# Editing a minibinder against an enoyl-CoA hydratase/isomerase family protein

The target, from Gammaproteobacteria: MLQTDWHGQLVELRLDRPPANAFDMALVGALRAAIATLPGAGARALVISGSPGLFSAGLDVPALLALDRDGIRAFWSAYFGLLRDVAGCAVPVLAALTGHSPAGGAVLALHCDYRIGAAGDFRIGFNEVEVGLPIPAAILGVMRATLGYRAARLLTVSGELVDMQRALELGLLDELVAPPDVVPVALARAAELVARPPRAMNLTRLELKRPILDLLDAAGDVELATDYWFSEETQLAMRELARRLTGD

The starting binder, 94 residues long: MIREVRLEFKGVQERPYLLKQLENKDEAETFLENILTYDEDDDSAENAFLLKAFKRRLKKKGVSEDGKILDYRIEPSPTGSPNDKVLVLTVEEE

The two are predicted to dock like this:
């Protein structure tokens, strides 16, 4: 489900949960454990990658629909905690977007320090609205702080996913490279950061993100996201998606 | 008897989730060979979720468990959405 590969003092965390690298409680927990422990184990930077052609399809909707309210609350708490762990990591975290990255995949990548995308016929963005799920206020705040209001609106309100070139133009991607180069380029960019004086680099990096970290530290989104998940509109859309995914 | 069966996959949530195994020809042939014979009560296979999902879709299209999938292709959806795809399977049934 999560593969850990050391490249000197750089660590690649490769999503490996067939078929779609969808986030369930176990994958979120594995990511959180790795992010919490690897800096103390000698990692100077982390790279989160996916499978060829697919970074992550987002949340594991069939798995989440099996959870009761306490389970959904626990999942949101863990997922929002993961976003905070990534954004506030003691070392840089880069996203190597090896392919398609809708919804929860793009949300995770948004909280990384740098995003490299795969050129080709891939899609990225925040199509939660299209599947009946409101985007939490903290995530929208992070997006506005990272991309500005215009790009945030274009990426969220209609639920449309964009191609990778458009994502680069909107600032969601920092670089766009050929698919086999995505992970190597991410490792190269991580190495460049690690070559800087580490205290000065990381203190500057984290203070630059202070407004983002303050948004993520705010209480309330877990309970509200839980309420939205159980709303009639969201349940109808999620159960239809799950039915199509399972063939039921 | 040989016929075509069409399965529609909507948006990027379904495409990467359900069609990724068909991107490599050898993996696709192995996956397709195992769909119709897969025991739906078996949860032990790594790809059990996908095998069950495809088998259920084919059963809804009337395909016999005794059938054989001979070939496949992926087409754009006739609905016109660029995010939608159709998997066309050539099926032989006795």
């Amino acid at each position: 489900m999560l593969q850990t590969d050391w490249h000197g003092q750089l660590v690649e965390l490769r999503l490996d949960r067939p078929p779609a690298n969808a986030f369930d409680m176990a994958l979120v927990g594995a990511l959180r454990a790795a992010i919490a422990t690897l800096p103390g184990a000698g990692a100077r930077a982390l790279v989160i990658s996916g499978s060829p052609g697919l970074f992550s399809a987002g949340l594991d909707v069939p798995a989440l629909l099996a959870l009761d309210r306490d389970g959904i609350r626990a999942f949101w708490s863990a997922y929002f905690g993961l976003l905070r762990d990534v954004a506030g990591c003691a070392v840089p975290v880069l996203a190597a977007l090896t392919g398609h990255s809708p919804a929860g995949g793009a949300v995770l990548a948004l909280h990384c320090d740098y995003r490299i995308g795969a050129a080709g016929d891939f899609r990225i963005g925040f199509n939660e609205v299209e599947v009946g799920l409101p985007i939490p206020a903290a995530i929208l705040g992070v997006m506005r702080a990272t991309l500005g209001y215009r790009a945030a609106r274009l990426l969220t309100v209609s639920g449309e996913l964009v191609d990778m070139q458009r994502a680069l133009e909107l600032g969601l991607l920092d670089e766009l490279v050929a698919p086999p180069d995505v992970v190597p380029v991410a490792l190269a960019r991580a190495a460049e950061l690690v070559a800087r004086p580490p205290r000065a680099m990381n203190l500057t990096r984290l203070e630059l993100k202070r407004p983002i970290l303050d948004l993520l530290d705010a209480a309330g989104d877990v309970e509200l996201a839980t309420d939205y998940w159980f709303s009639e509109e969201t349940q109808l859309a999620m159960r239809e998606l799950a039915r199509r995914l399972t063939g039921d | 008897m040989i016929r075509e069966v069409r399965l529609e996959f909507k948006g990027v949530q379904e495409r990467p989730y359900l069609l990724k195994q068909l991107e490599n020809k050898d993996e696709a042939e192995t996956f397709l060979e195992n769909i119709l014979t897969y025991d739906e009560d078996d949860d032990s296979a790594e790809n059990a979720f996908l095998l069950k999902a495809f088998k259920r879709r084919l059963k809804k299209k009337g395909v016999s468990e005794d059938g054989k999938i001979l070939d496949y292709r992926i087409e754009p959806s006739p609905t016109g959405s660029p995010n939608d795809k159709v998997l066309v399977l050539t099926v032989e049934e006795e």

The binder's first helix lies across target loops bearing Pro19, Leu54, His100 and Arg123. Its first strand and its first and third helices meet the target's C-terminal stretch, Leu241 to Asp248. All structures and effects on binding are computed predictions rather than measurements.

Each trial edits the reference, meaning the best design so far. Residues belong to the binder unless marked as the target's.

## The first helix and its surroundings

Tyr17 rests against target Pro19, Ala20 and Leu245, while Lys60 hydrogen-bonds to the backbone of target Gly247 and Asp248. What does Tyr17Val/Lys60Gln do?

The predicted effect is strongly negative, and the binder cannot be placed reliably. Valine may be too short to bridge two target segments, though either edit could be responsible.

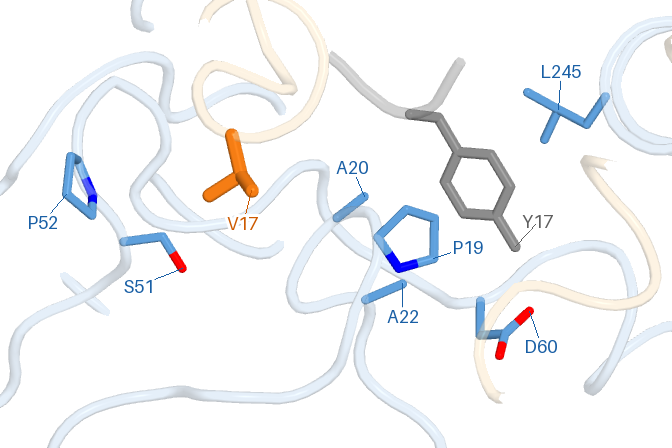
Tyr17Val overlaid on the reference pose near target Pro19, Ala20 and Leu245, with the old side chain gray, the new orange and the target blue. These views use one predicted model apiece and draw its polar contacts as dashes; some don't hold up in repeat predictions, and the text doesn't count them.

Val12 touches target Pro102, Arg123 and Leu161; Lys20 meets target Pro52 and Leu54; Asn83 grazes target Arg123. How does Val12Ile/Lys20His/Asn83Asp fare?

It is predicted to improve binding and becomes the reference. Ile12 meets target Asn127, and His20 keeps target Leu54. Asp83 forms a salt bridge with target Arg123, while the unedited Arg15 gains one with target Asp121 and lies against target His100. These complementary charge pairs plausibly explain the gain.

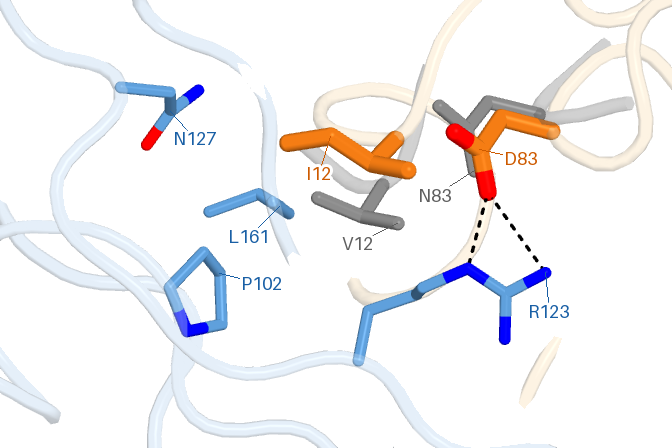
Val12Ile/Asn83Asp with target Pro102, Arg123, Asn127 and Leu161.

Gln13 contacts target Leu241, and Glu23 brushes target His100. What follows from Gln13Met/Glu23Leu?

The variant is inferior by the score. Met13 adds target Pro102, and Leu23 finds no stable partner. Arg15 loses its contact with target His100 and its hydrogen bond to target Asp121, which may outweigh the added packing.

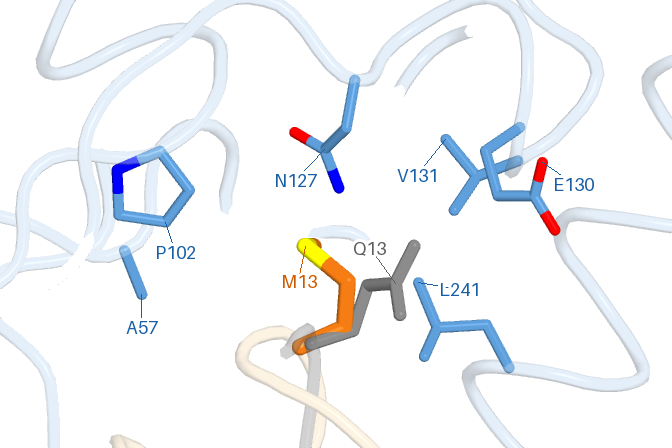
Gln13Met among target Ala57, Pro102, Asn127 and Leu241.

Glu14 pairs with target Arg244; Arg56 pairs with target Asp248 and hydrogen-bonds to the backbone of target Thr246. What about Glu14Asp/Arg56Lys?

The predicted effect is roughly neutral, so the reference stays. Asp14 gives up packing and Lys56 the hydrogen bond, but both salt bridges survive, suggesting that charge matters more here than exact shape.

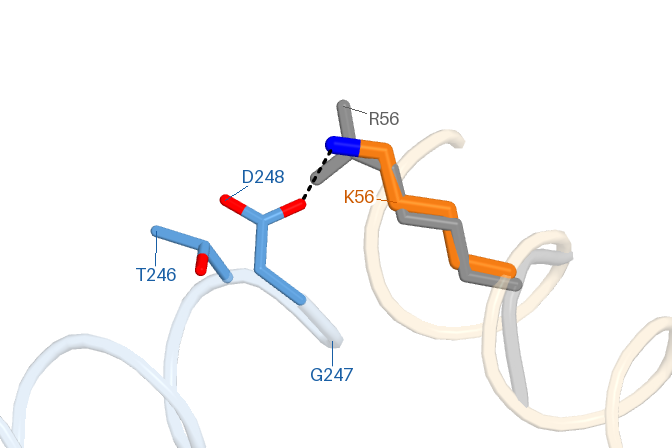
Arg56Lys beside target Thr246, Gly247 and Asp248.

Leu18 sits against target Leu245, and His20 against target Leu54. How does Leu18Ser/His20Trp compare?

It is predicted to impair binding. Trp20 adds target Ser51 and Pro52, but Ser18 hardly reaches target Leu245, and Gln13 and Arg15 lose contacts. Lost hydrophobic packing or a helix nudged by the bulky ring could be the cause.

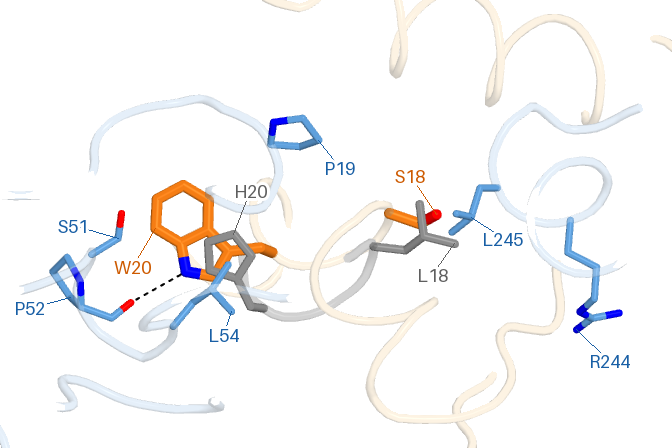
Leu18Ser/His20Trp with target Ser51, Pro52, Leu54 and Leu245.

Pro16 touches target His100, whereas Phe54 has no lasting target contact. What comes of Pro16Ala/Phe54Met?

The predicted effect is positive, and both edits carry forward. Ala16 meets target Leu54, while Met54 stays off the interface. Ile12 gains target His100 and Pro102, and Gln13 bonds to the backbone of target Ala57, though Leu18 loosens from target Leu245. Alanine restores the backbone NH that proline lacks, perhaps letting the helix seat better.

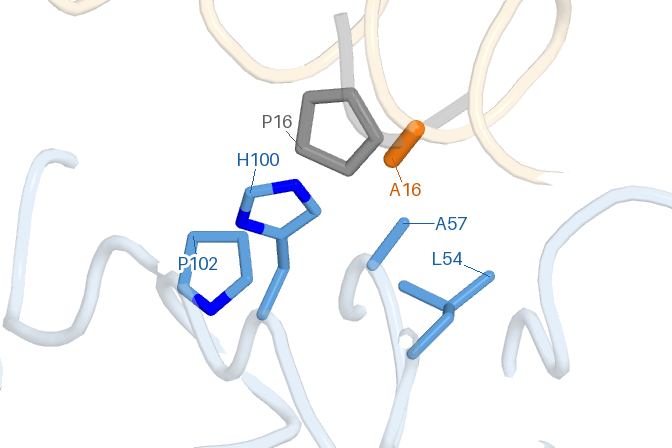
Pro16Ala among target Leu54, Ala57, His100 and Pro102.

## Around target His100 and Asp121

Arg15 lies against target His100 and engages both the backbone and carboxylate of target Asp121; Thr30 has no stable target partner. What does Arg15Leu/Thr30Glu bring?

This variant is far inferior by the score. Neither new residue holds a target contact, and Gln13 loses target Ala57 and Leu241. Leucine's inability to replace arginine's polar bonds is the likely cause.

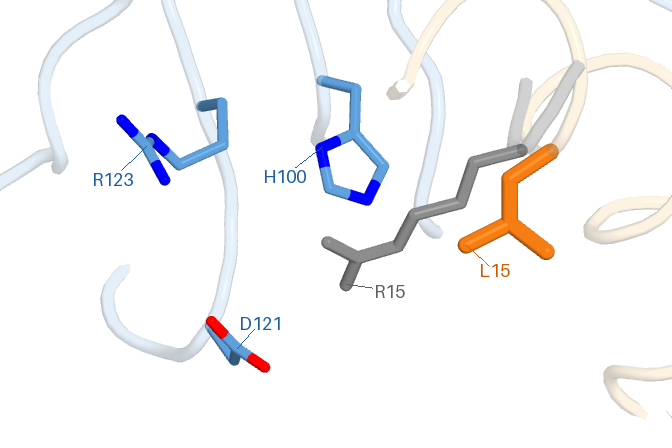
Arg15Leu near target His100, Asp121 and Arg123.

With Arg15 on target Asp121, Ala16 on target Leu54 and Glu23 skimming target His100, how does Arg15Leu/Ala16Phe/Glu23Gln do?

It is predicted to impair binding severely, and no dependable bound arrangement emerges. Phenylalanine may crowd the space alanine fits, compounding the missing arginine.

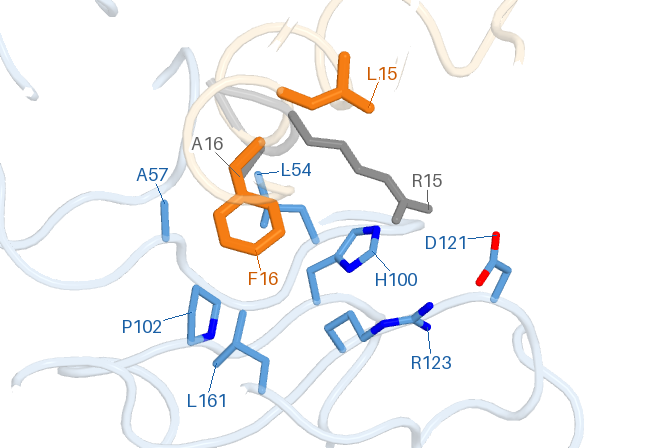
Arg15Leu/Ala16Phe with target Leu54, His100 and Asp121.

Arg15 and Asp83 pair with target Asp121 and Arg123, respectively, and Lys60 bonds to the target's terminal backbone. What is the effect of Arg15His/Lys60Glu/Asp83Ser?

The predicted effect is strongly negative, leaving the binder's placement uncertain. Both salt bridges are probably lost, and Glu60 might repel target Asp248.

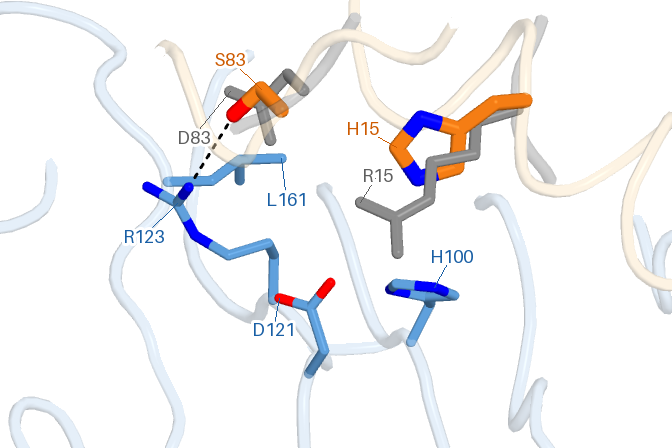
Arg15His/Asp83Ser near target His100, Asp121 and Arg123.

Arg15 contacts target His100 and Asp121, while Arg56 spans target Thr246 to Asp248. Where does Arg15Phe/Arg56Lys land?

It is inferior by the score. Lys56 keeps its salt bridge, but Phe15 makes no lasting contact. Since Arg56Lys was tolerated alongside Glu14Asp, position 15 is the likelier cause.

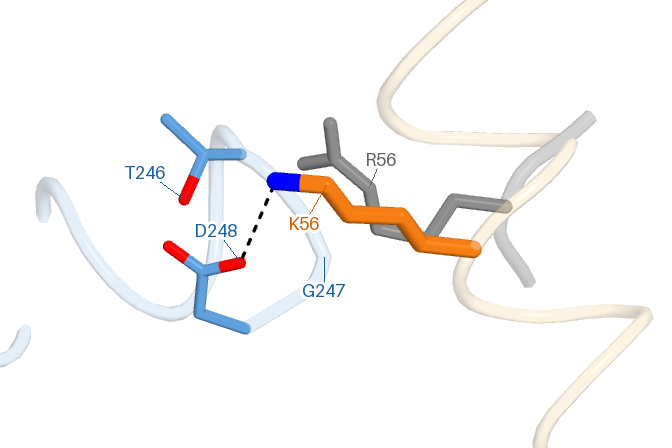
Arg56Lys with target Thr246, Gly247 and Asp248.

## Around target Pro19, Leu54 and Leu245

Tyr17 touches target Pro19, Ala20, Ala57 and Leu245; Phe49 covers target Pro62, Leu245 and Thr246; Arg56 pairs with target Asp248. How does Tyr17Met/Phe49Tyr/Arg56His fare?

The predicted effect is negative. Met17 loses target Ala57, and His56 lacks the salt bridge. Tyr49 bonds to the backbone of target Leu245 but leaves target Pro62 and Thr246. One new hydrogen bond apparently cannot offset these losses.

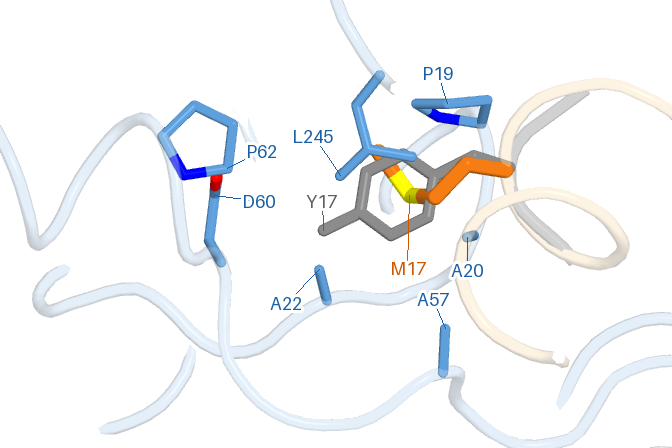
Tyr17Met among target Pro19, Ala20, Ala57 and Leu245.

His20 now bonds to the backbone of target Pro19 and touches target Leu54; Arg56 still holds the target's tail. What happens with His20Phe/Arg56Lys?

The pair is predicted to impair binding. Lys56 retains its salt bridge, and Phe20 lies along target Pro52, Gly53 and Leu54, but its ring cannot supply histidine's hydrogen bond. Arg15 also loses its bonds to target Asp121, so the cost may spread along the helix.

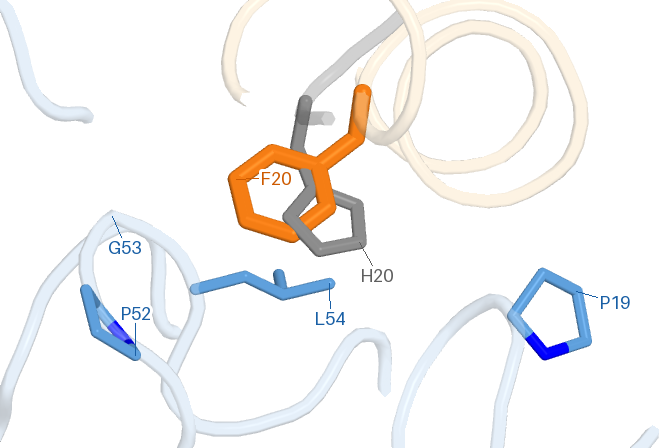
His20Phe beside target Pro19, Pro52, Gly53 and Leu54.

Leu18 only grazes target Arg244 and Leu245, and Leu19 has no consistent target contact. What does Leu18Phe/Leu19Ile do?

It is superior by the score and becomes the reference. Phe18 settles against target Leu245, while Ile19 remains off the interface. Glu8 gains a backbone hydrogen bond to target Arg244, and His20 reaches target Gly53. The larger ring probably fills a gap, though neither edit is tested alone.

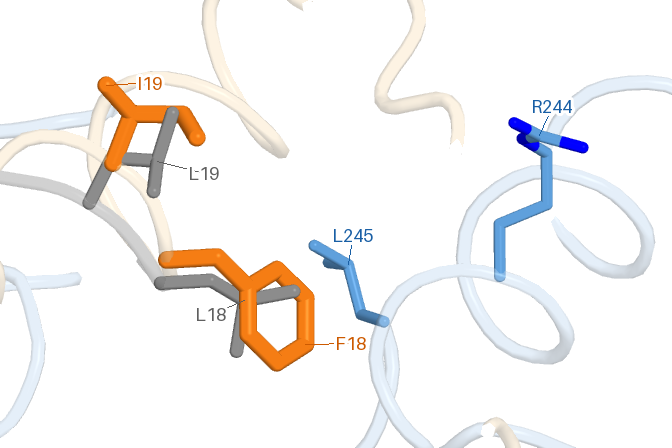
Leu18Phe/Leu19Ile with target Arg244 and Leu245.

## Around target Asp121 and Arg244

Arg15 holds target His100 and Asp121, while His20 bonds to the backbone of target Pro52 and touches target Gly53 and Leu54. How does Arg15Pro/His20Gln compare?

The predicted effect is sharply negative. Gln20 keeps the packing without the hydrogen bond, and Pro15 has no stable partner. Besides removing the salt bridge, proline may distort the helix.

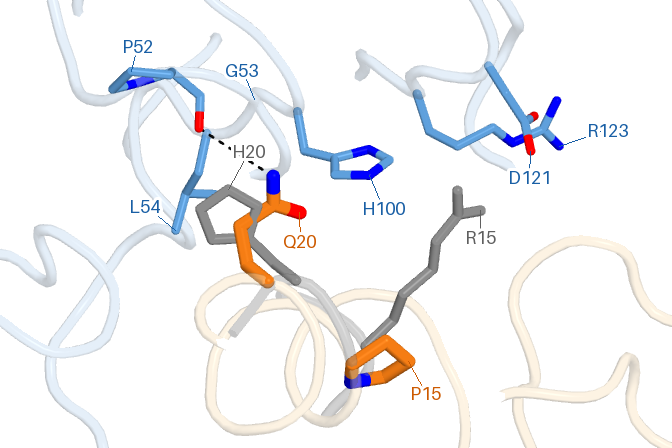
Arg15Pro/His20Gln with target Pro52, Leu54, His100 and Asp121.

Lys10 brushes target Arg244, with which Glu14 forms a salt bridge. What results from Lys10Asp/Glu14Leu?

The design is far inferior by the score. Asp10 makes a backbone hydrogen bond to target Arg244 as Glu8 loses its own, and Leu14 touches target Arg244 and Leu245. Neither hydrophobic packing nor a relocated acid seems to replace the salt bridge.

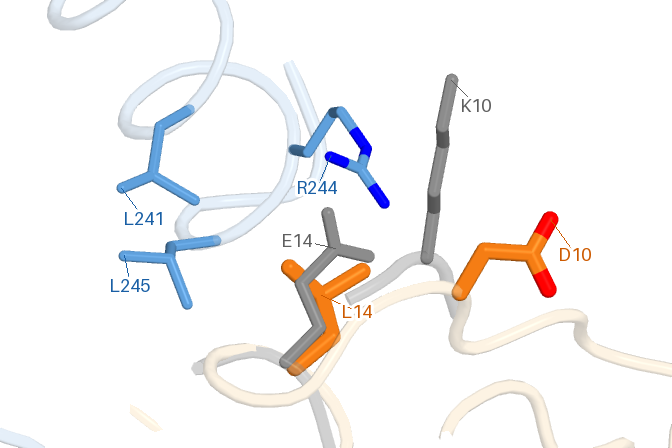
Lys10Asp/Glu14Leu near target Leu241, Arg244 and Leu245.

Phe9 lightly touches target Arg244, and Arg15 engages target His100 and Asp121. What about Phe9Arg/Arg15Gln?

It is predicted to impair binding greatly. Neither new residue keeps a target contact, and Glu14 and Phe18 lose packing. Neutral glutamine probably cannot stand in for arginine, and Arg9 might also disturb the binder's fold.

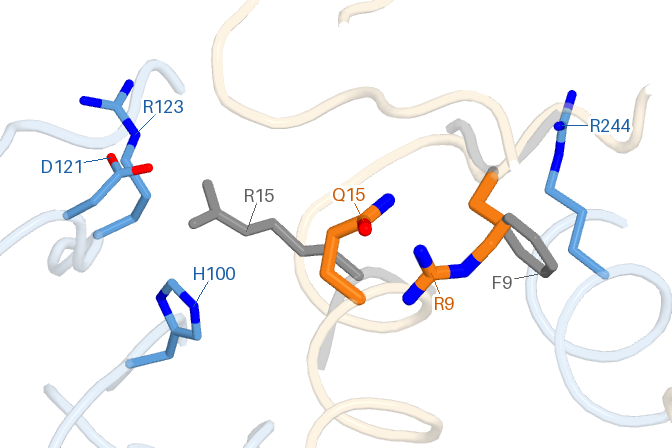
Phe9Arg/Arg15Gln with target His100, Asp121 and Arg244.

## The whole interface

The best design carries Val12Ile/Pro16Ala/Leu18Phe/Leu19Ile/Lys20His/Phe54Met/Asn83Asp and is far superior to the start by the score.

Its sequence: MIREVRLEFKGIQERAYFIHQLENKDEAETFLENILTYDEDDDSAENAFLLKAMKRRLKKKGVSEDGKILDYRIEPSPTGSPDDKVLVLTVEEE

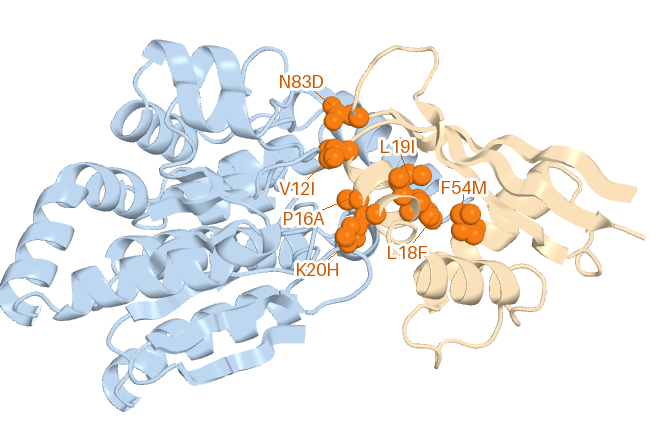
The final complex, with the target pale blue, the binder pale orange and side chains that differ from the start as orange spheres.

The predictions favor complementary charges: Arg15 for target Asp121, Asp83 for target Arg123, an acid at position 14 for target Arg244, and arginine or lysine at 56 for target Asp248. Every variant replacing Arg15 fares worse, although each also carries other edits.

Between these charges, they favor close packing, with Ile12 on target His100 and Pro102, a small Ala16 on target Leu54, and aromatic Tyr17, Phe18 and Phe49 around target Leu245. Gln13, His20 and Lys60 supply hydrogen bonds to the target's backbone. The predictions argue against shrinking position 17, placing larger rings at 20, or trading salt bridges for hydrophobic contact.